# Minibinder variants against a bacterial exonuclease

Target, a bacterial exonuclease: MGRFVALDFETANLKRDSACQIALAVVEDNTVVETRERLIRPPSRQFTFTYVHGLTWRDVADADPFDAVWPEFEALLEGAEFIAAHNAGFDRSVLRACCERSGLEMPRTPFVCTVQMARQVWQLKRARLPDVCEALSIPLRNHHNAGADATACARIVIEARRTASPLEIRPLGSSRKRKRRSGAPRRRSRT

Starting binder: SDEDEEDFFNYFMEVLEKLLEEVKKNEDGPELLEKILEEFESFEEFSPEQRERFRERFEKFREER

Co-folded model of the target and the binder:
């Protein structure tokens, strides 16, 4: 029935276009049907975040650049209702910067944040990916690997749909800041 | 978008926490710390407010040992 994807980037340094690994977990009918992962050669050899994800310039020097990698992943977005990511504004900004550098268009598929979703559904105070996975008993054995993180993110959405059926999916940027009526639940009998 | 900018900065503050933990554990910690400081201090895209926030975190780290 429903198709969505979960996206994760790892970046070499602070620059938004420094993506060095990408993964997409594809979900159909509440089942992860595929996780695809590629290394990316970033535009700079500067790696500040190796201690976080274990990747060095040496690991990616022979990898394809973003413009050669992205079309494969863009194809997986066909029919997807949304792109889920943990701290989705981060991944959206990385994707935007990489697309802009490469002369590629951003996909129109809306982004959904699994941090926000986890707080909405389970009222979790600590909502970092390992914390959410622990609370939901989702395996996360290789945290900071893009494939492992994307798959875990997909499973968070699957569990949210099972827990809060129906689940209101709120795309990133849909909030109306400083409007007081935006907090009223109109579809429920709570008032 | 402001939401993207805030999420982006918050992600890197979380990355900073992990890097600082590695500084504590690694025998090359002082060298690692210098590289982290250089990267964060020289990053032109941080606003003045963002630069102050990470400087405050670094100062707190130094006081913690």
């Amino acid at each position: 029935m429903g198709r969505f994807v979960a996206l994760d980037f790892e970046t070499a340094n602070l620059k938004r276009d420094s993506a060095c690994q990408i993964a997409l977990a594809v979900v159909e009918d509440n089942t992860v049907v595929e996780t695809r992962e590629r290394l990316i050669r970033p535009p700079s050899r500067q790696f500040t975040f190796t201690y976080v994800h274990g990747l060095t310039w040496r690991d990616v020097a022979d990898a394809d650049p973003f413009d050669a990698v992205w079309p494969e992943f863009e194809a997986l977005l066909e029919g997807a209702e949304f792109i889920a990511a943990h701290n989705a504004g981060f991944d959206r900004s990385v994707l935007r910067a990489c697309c802009e550098r490469s002369g590629l268009e951003m996909p129109r598929t809306p982004f959904v944040c699994t941090v926000q979703m986890a707080r909405q559904v389970w009222q979790l105070k600590r909502a970092r990916l390992p914390d959410v996975c622990e609370a939901l008993s989702i395996p996360l054995r290789n945290h900071h690997n893009a494939g492992a993180d994307a798959t875990a993110c997909a499973r968070i959405v699957i569990e949210a749909r099972r827990t809060a059926s129906p689940l209101e999916i709120r795309p990133l940027g849909s909030s109306r800041k400083r409007k007081r009526r935006s907090g009223a639940p109109r579809r429920r009998s709570r008032t | 978008s402001d939401e993207d900018e805030e999420d982006f900065f918050n992600y890197f503050m979380e990355v900073l926490e992990k890097l600082l933990e590695e500084v504590k554990k690694n025998e090359d910690g002082p060298e690692l710390l210098e590289k982290i400081l250089e990267e964060f201090e020289s990053f032109e895209e941080f606003s003045p407010e963002q630069r102050e926030r990470f400087r405050e975190r670094f100062e707190k780290f130094r006081e913690e040992r």

All structures and binding effects here are computed rather than measured, and they may be mistaken.

## The first helix and the loop after it

After p.Asp4Tyr + p.Glu22Asp, the binder is predicted to bind more loosely than the starting design, which is the initial baseline. In the baseline, binder Asp4 forms salt bridges with target Arg92 and Arg96, and binder Glu22 lies against target Tyr51. The variant cannot be placed on the target with confidence, so its contacts are unknown. Losing an acid beside the arginines is a plausible cost, but the shorter side chain at position 22 may also matter.

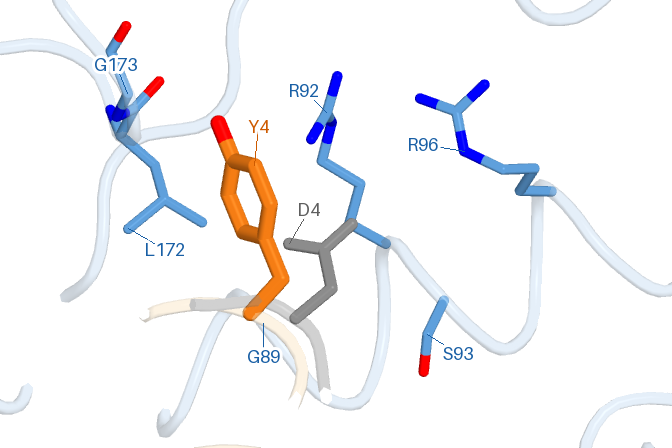
The site of p.Asp4Tyr near target Arg92 and Arg96, with the old side chain in gray, the new one in orange and target residues in blue. In every panel, a dashed line is a polar contact in that particular model; the description keeps to bonds found in a majority of the models.

In the p.Asn26Arg variant, binding is predicted to be stronger than in the baseline. Binder Asn26, in the loop after the first helix, hydrogen bonds to target Tyr51. Arginine keeps that bond and also rests against the tyrosine, so its longer side chain probably helps by covering more of the ring. Elsewhere, binder Ser1 gains a hydrogen bond to target Arg92. This variant becomes the baseline.

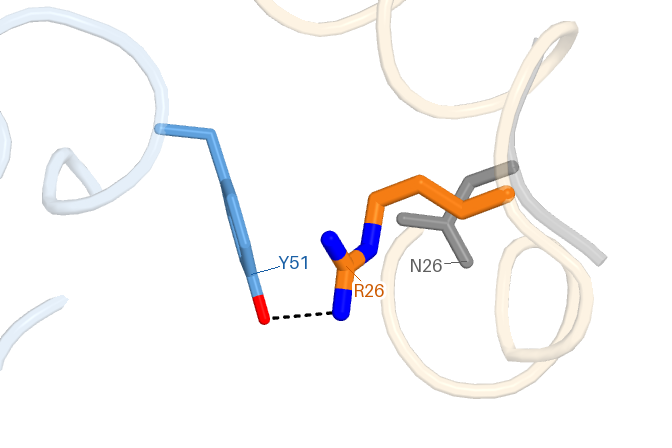
The p.Asn26Arg substitution beside target Tyr51.

Introducing p.Glu14Asp + p.Glu63Arg increases the predicted affinity. Binder residue 14, in the first helix, touches target Arg128 as either acid, while residue 63, in the third helix, has no lasting contact with the target before or after. The shorter acid may sit better beside the arginine, but the contacts do not explain the gain or show which substitution supplies it. Both are carried forward.

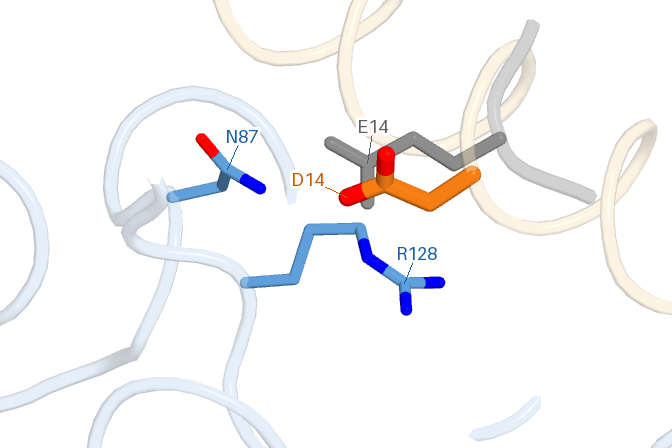
The p.Glu14Asp substitution with target Asn87 and Arg128.

## Around target Phe90 and Leu14

The pair p.Tyr11Arg + p.Phe12Tyr is probably a neutral change for predicted binding. Like the tyrosine it replaces, binder Arg11 leans on target Phe90, and it adds salt bridges to target Asp8, Glu10 and Asp91 and a hydrogen bond to the backbone of target Phe9. Binder Tyr12 keeps the phenylalanine's contacts with target Leu14, Phe49 and Phe90, and adds hydrogen bonds to target Thr11 and the backbone of target Asn13. The cost of pulling these polar groups out of water may cancel what the new bonds provide. The baseline is retained.

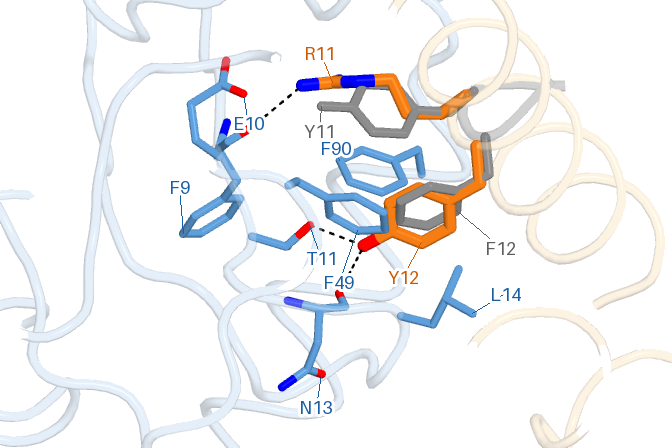
The p.Tyr11Arg + p.Phe12Tyr pair among target Glu10, Thr11, Asn13, Leu14, Phe49 and Phe90.

After p.Tyr11Met, the binder is expected to bind far more loosely. Methionine still reaches target Phe90 and also touches target Asn87, while binder Glu39 loses its hydrogen bond to target Gln46. Staying in touch with the phenylalanine is apparently not enough. A flexible methionine offers neither the flat face of tyrosine nor the salt bridges of arginine, which may explain why it is a poor replacement.

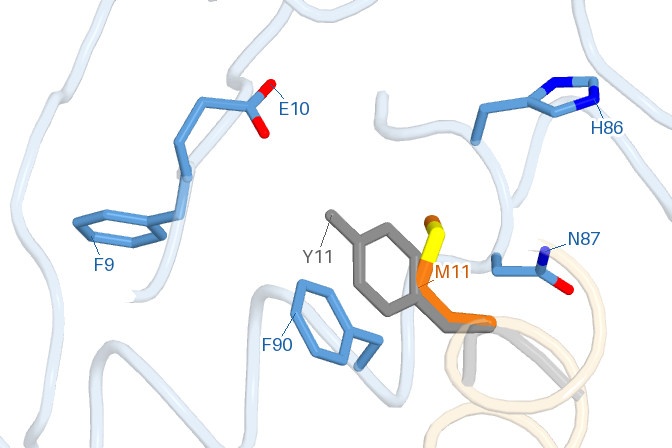
The p.Tyr11Met substitution next to target Asn87 and Phe90.

In the p.Phe40Leu variant, modelled binding is much weaker than in the baseline. Binder Phe40, in the second helix, packs against target Leu14 and Phe49. Leucine only grazes the former and no longer reaches the latter. Since both side chains are hydrophobic, the loss probably reflects size and shape, with the smaller one leaving a gap.

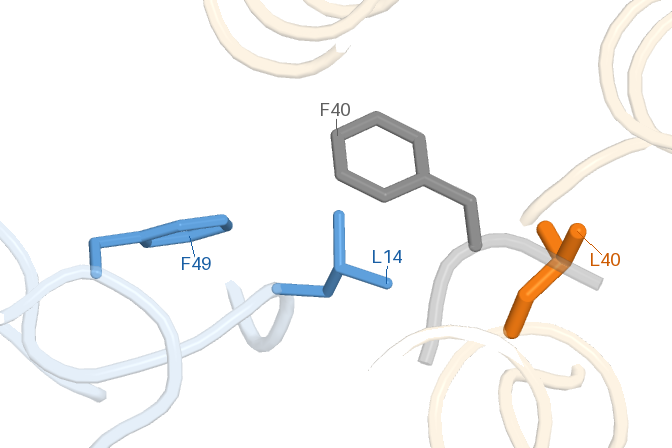
The p.Phe40Leu substitution facing target Leu14 and Phe49.

Introducing p.Phe46Arg sharply decreases the predicted affinity. Binder Phe46 sits in the loop after the second helix and covers target Leu14, whereas arginine finds no stable partner on the target. Binder Phe12 also loses target Phe90 and binder Phe40 loses target Phe49, although binder Lys18 picks up target His144. These shifts suggest that the ring at position 46 supports the neighboring aromatic side chains as well as making its own contact.

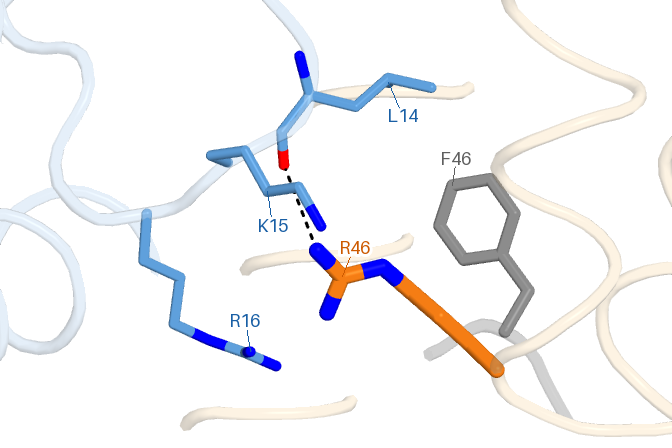
The p.Phe46Arg substitution near target Leu14, Lys15 and Arg16.

## The start of the first helix

With p.Asp4Ala + p.Phe8Tyr, the predicted result is a weaker binder. Alanine gives up the salt bridges from binder Asp4 to target Arg92 and Arg96, and merely brushes target Gly89 and Phe90. Binder Tyr8 packs against target Arg16 and Phe90 as the phenylalanine does, and adds a hydrogen bond to the backbone of target Leu14. The missing charge is a reasonable suspect, since the earlier variant without Asp4 also falls short, but neither tests that position alone.

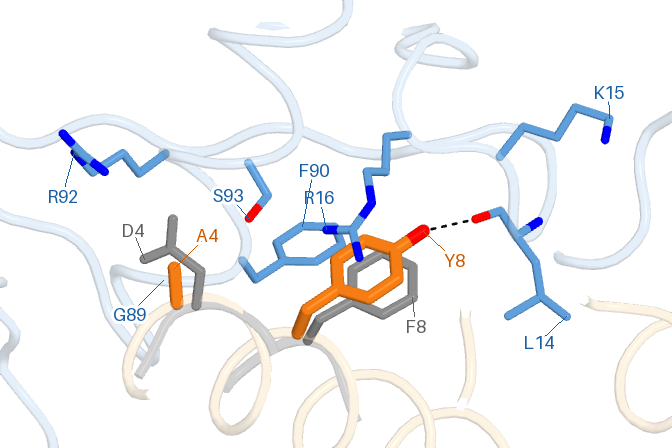
The p.Asp4Ala + p.Phe8Tyr pair with target Leu14, Arg16, Gly89, Phe90 and Arg92.

After p.Glu5Thr + p.Phe8Tyr, the binder is expected to hold the target more loosely. Threonine reduces the salt bridge between binder Glu5 and target Arg16 to a hydrogen bond. Binder Tyr8 again bonds to the backbone of target Leu14, and now packs against that residue too. Nearby, binder Glu3 loses its hydrogen bond to the backbone of target Gly173, and binder Asp7 loses touch with target Asn87. Both Tyr8 variants also remove an acid, so the tyrosine could be harmful or simply unable to compensate.

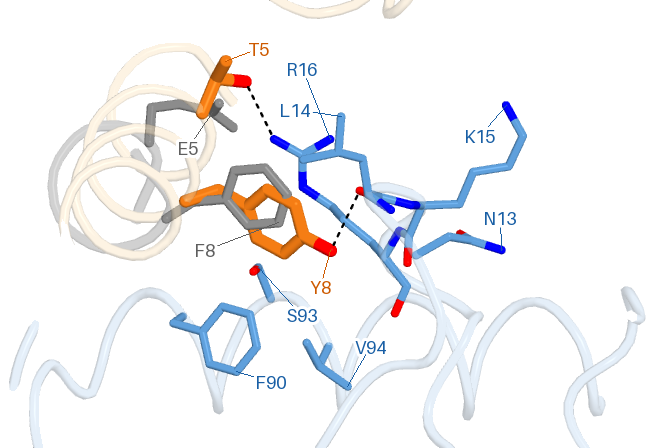
The p.Glu5Thr + p.Phe8Tyr pair with target Leu14, Arg16 and Phe90.

## Along target Arg128, Phe49 and Tyr51

In the p.Lys18Asp variant, computed binding is stronger than in the baseline. Binder Lys18, in the first helix, rests on target Val52. Aspartate instead forms a salt bridge with target Arg128 and both hydrogen bonds to and packs against target His144. The backbone of binder Asp14 also gains a hydrogen bond to target Arg128. Reversing the charge probably helps by giving the arginine a partner in place of a nearby positive group. This variant is the new baseline.

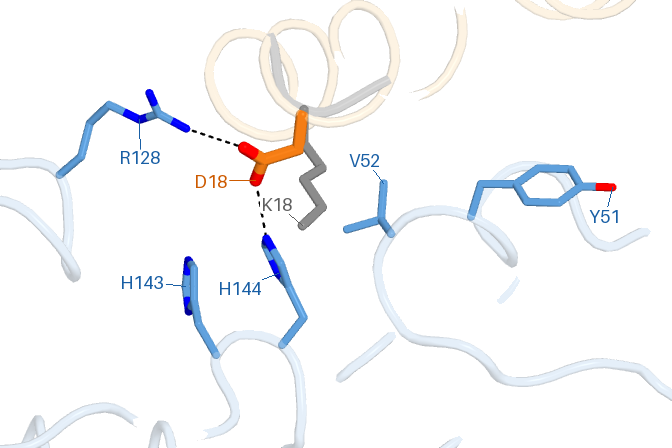
The p.Lys18Asp substitution among target Val52, Arg128 and His144.

Introducing p.Val15Leu + p.Glu22Leu lowers the predicted affinity. Binder Leu15 keeps the valine's contact with target Phe49 and extends to target Val52, while binder Leu22 lies on target Tyr51 as the glutamate does. Binder Glu17 comes to touch target Arg128, but binder Asp14 loses its salt bridge and backbone hydrogen bond to that arginine, and binder Ser1 lets go of target Arg92. The altered packing may nudge the helix away from its polar partners, though neither leucine can be singled out.

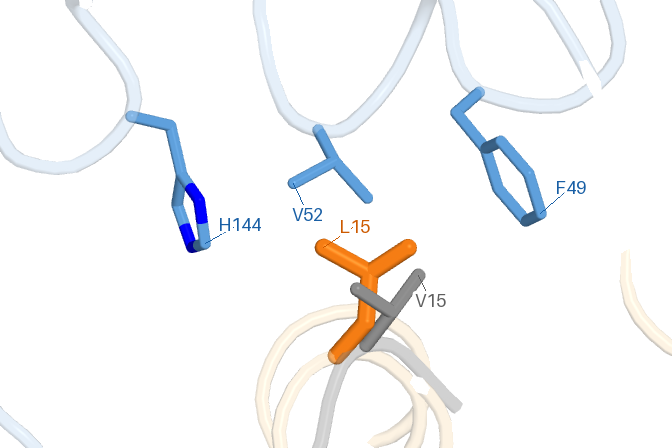
The p.Val15Leu substitution with target Phe49, Val52 and His144.

The combination p.Phe12Leu + p.Asp28Asn makes little difference to computed binding. Binder Leu12 retains target Leu14 and Phe49 but not Phe90, and binder loop residue 28 has no persistent target contact in either form. Binder Val15 gains target Val52, while binder Phe46 slips off target Leu14 and the hydrogen bonds from binder Ser1 to target Arg92 and binder Arg26 to target Tyr51 disappear. Position 12 seems to tolerate a smaller hydrophobic side chain, at least in this pairing. Neither substitution is kept.

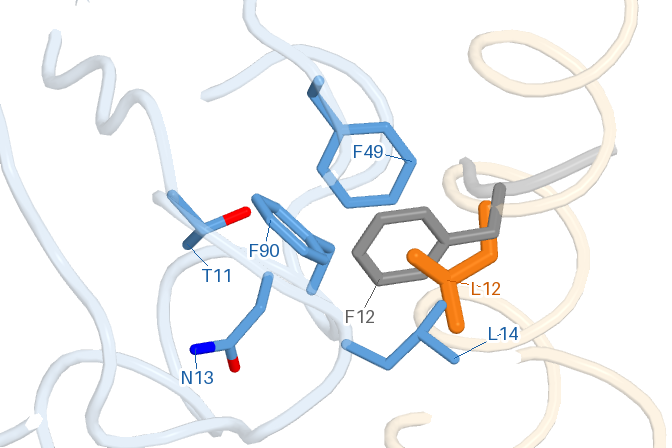
The p.Phe12Leu substitution with target Leu14, Phe49 and Phe90.

After p.Tyr11Lys + p.Glu22Leu, the binder is predicted to bind less tightly. Binder Lys11 stays against target Phe90 and forms a salt bridge with target Asp8, without the wider network that arginine makes. Binder Leu22 again contacts target Tyr51, and binder Val15 gains target Val52. However, the hydrogen bonds from binder Arg26 to target Tyr51 and from the binder Asp14 backbone to target Arg128 are lost. Either substitution could be responsible, as Leu22 also appears in an earlier weakened variant and lysine lacks the ring of Tyr11.

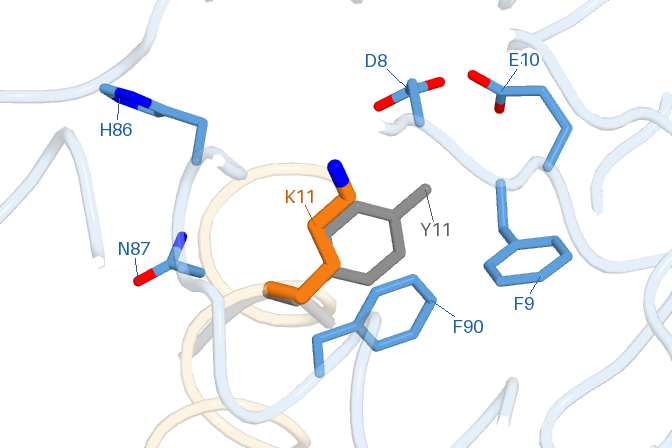
The p.Tyr11Lys substitution near target Asp8, Glu10 and Phe90.

In the p.Tyr11Lys + p.Leu19Met variant, predicted binding is weaker than in the baseline. Here binder Lys11 touches target Phe90 with no salt bridge, and binder Met19 contacts target Phe49 and Val52 just as the leucine does. The same hydrogen bonds from binder Asp14 and Arg26 are lost. Together with p.Tyr11Met, this suggests that slender, flexible side chains suit position 11 poorly, although lysine is never tested alone.

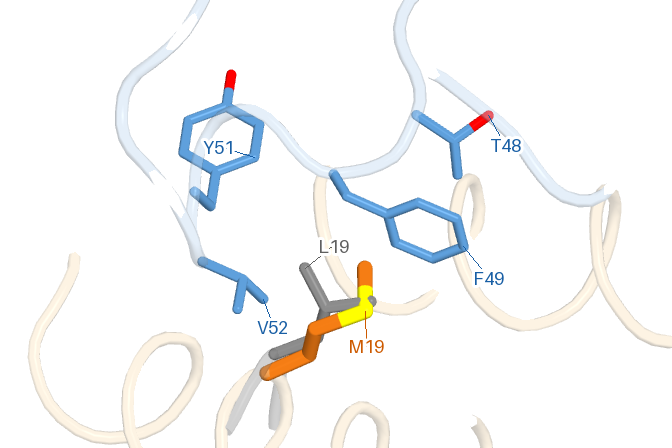
The p.Leu19Met substitution with target Phe49, Tyr51 and Val52.

## The loop beside target Arg16, and the binder's N-terminus

Introducing p.Glu45Phe greatly decreases the modelled affinity. Binder Glu45, in the loop after the second helix, forms a salt bridge with target Arg16, while phenylalanine makes no sustained contact. Binder Val15 gains target Val52, but hydrogen bonds are lost along the first helix side, from binder Ser1, Asp7 and Asp14 to target Arg92, Ala88 and Arg128 respectively. The salt bridge may therefore help to hold the whole binder in position.

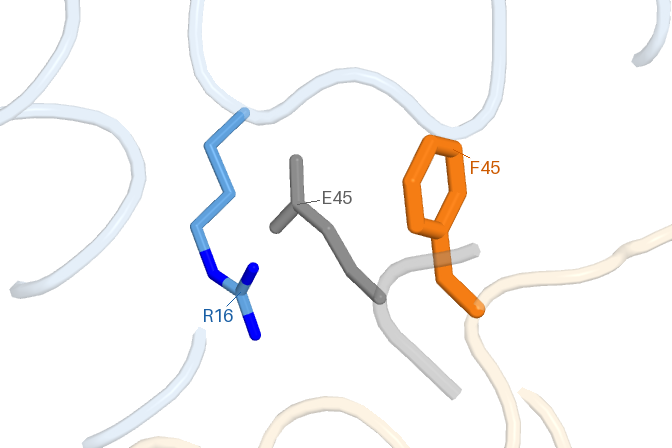
The p.Glu45Phe substitution beside target Arg16.

The substitution p.Phe43Tyr is expected to give a weaker binder. Binder Phe43, in the same loop, packs against target Leu14 and Lys15. Tyrosine keeps the leucine contact and adds hydrogen bonds to that residue's backbone and to target Arg16, but loses the lysine. Accommodating the hydroxyl may move the ring from a better position, at a cost the new bonds do not repay.

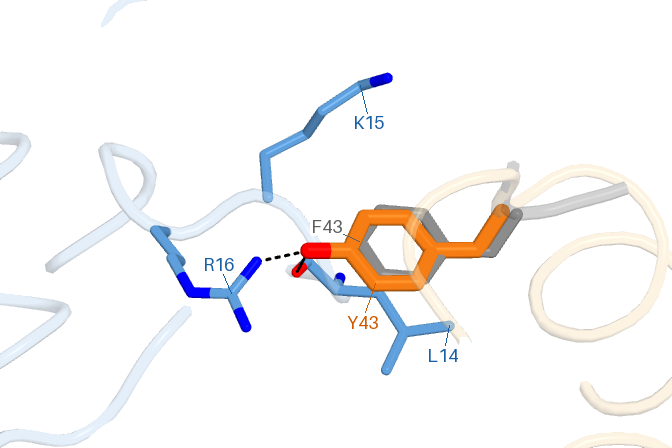
The p.Phe43Tyr substitution with target Leu14, Lys15 and Arg16.

After p.Asp2Glu, the binder is predicted to bind about as before, and the baseline stands. Neither acid at this position at the start of the first helix holds a steady contact with the target. Binder Ser1 loses its hydrogen bond to target Arg92, which suggests that this bond contributes little.

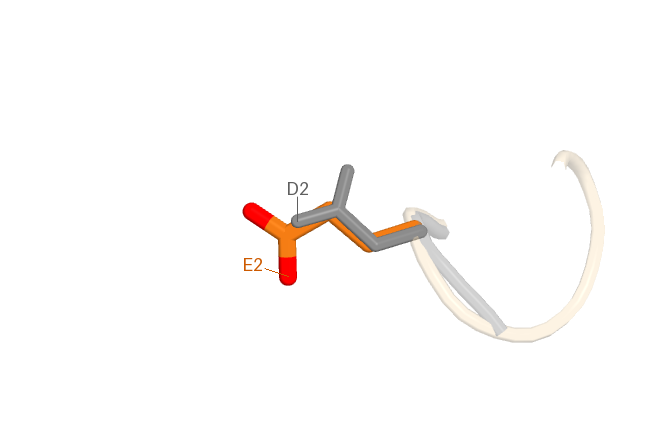
The p.Asp2Glu substitution, with no target residue close enough to be drawn.

## The resulting interface

The best design carries p.Glu14Asp + p.Lys18Asp + p.Asn26Arg + p.Glu63Arg. It is predicted to bind far better than the starting design, and its interface is modelled with confidence.

Final binder: SDEDEEDFFNYFMDVLEDLLEEVKKREDGPELLEKILEEFESFEEFSPEQRERFRERFEKFRRER

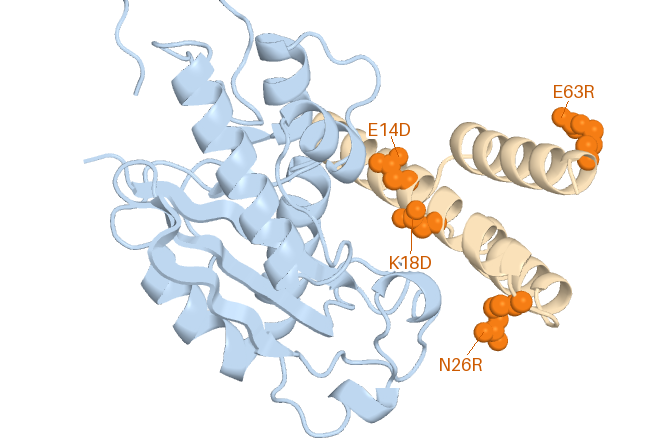
The whole final complex, with the target in pale blue, the binder in pale orange and the side chains that differ from the start as orange spheres.

The predictions favor a hydrophobic center over target Leu14, Phe49 and Phe90. Binder positions 40, 43 and 46 do best with phenylalanine, and position 11 with tyrosine. Arginine at 11 holds level when paired with tyrosine at 12, and position 12 also appears to accept leucine. Binder Phe8, Val15 and Leu19 complete this surface, and no variant that changes them improves predicted binding.

Around that center, the predictions favor acids facing the target's arginines: binder Asp4 for target Arg92 and Arg96, binder Glu5 and Glu45 for target Arg16, and binder Asp14 and Asp18 for target Arg128. The evidence is clearest at positions 18 and 45, which are each changed alone. At target Tyr51, they favor an arginine at binder position 26 that can both pack and hydrogen bond, with Glu22 kept beside it.

The changes to avoid, on these predictions, are removing the rings at binder positions 40 and 46, placing methionine or probably lysine at 11, adding a hydroxyl at 43, and giving up an acid that pairs with a target arginine. Extra hydrogen bonds alone are a poor guide, since several variants gain them with no rise in predicted affinity.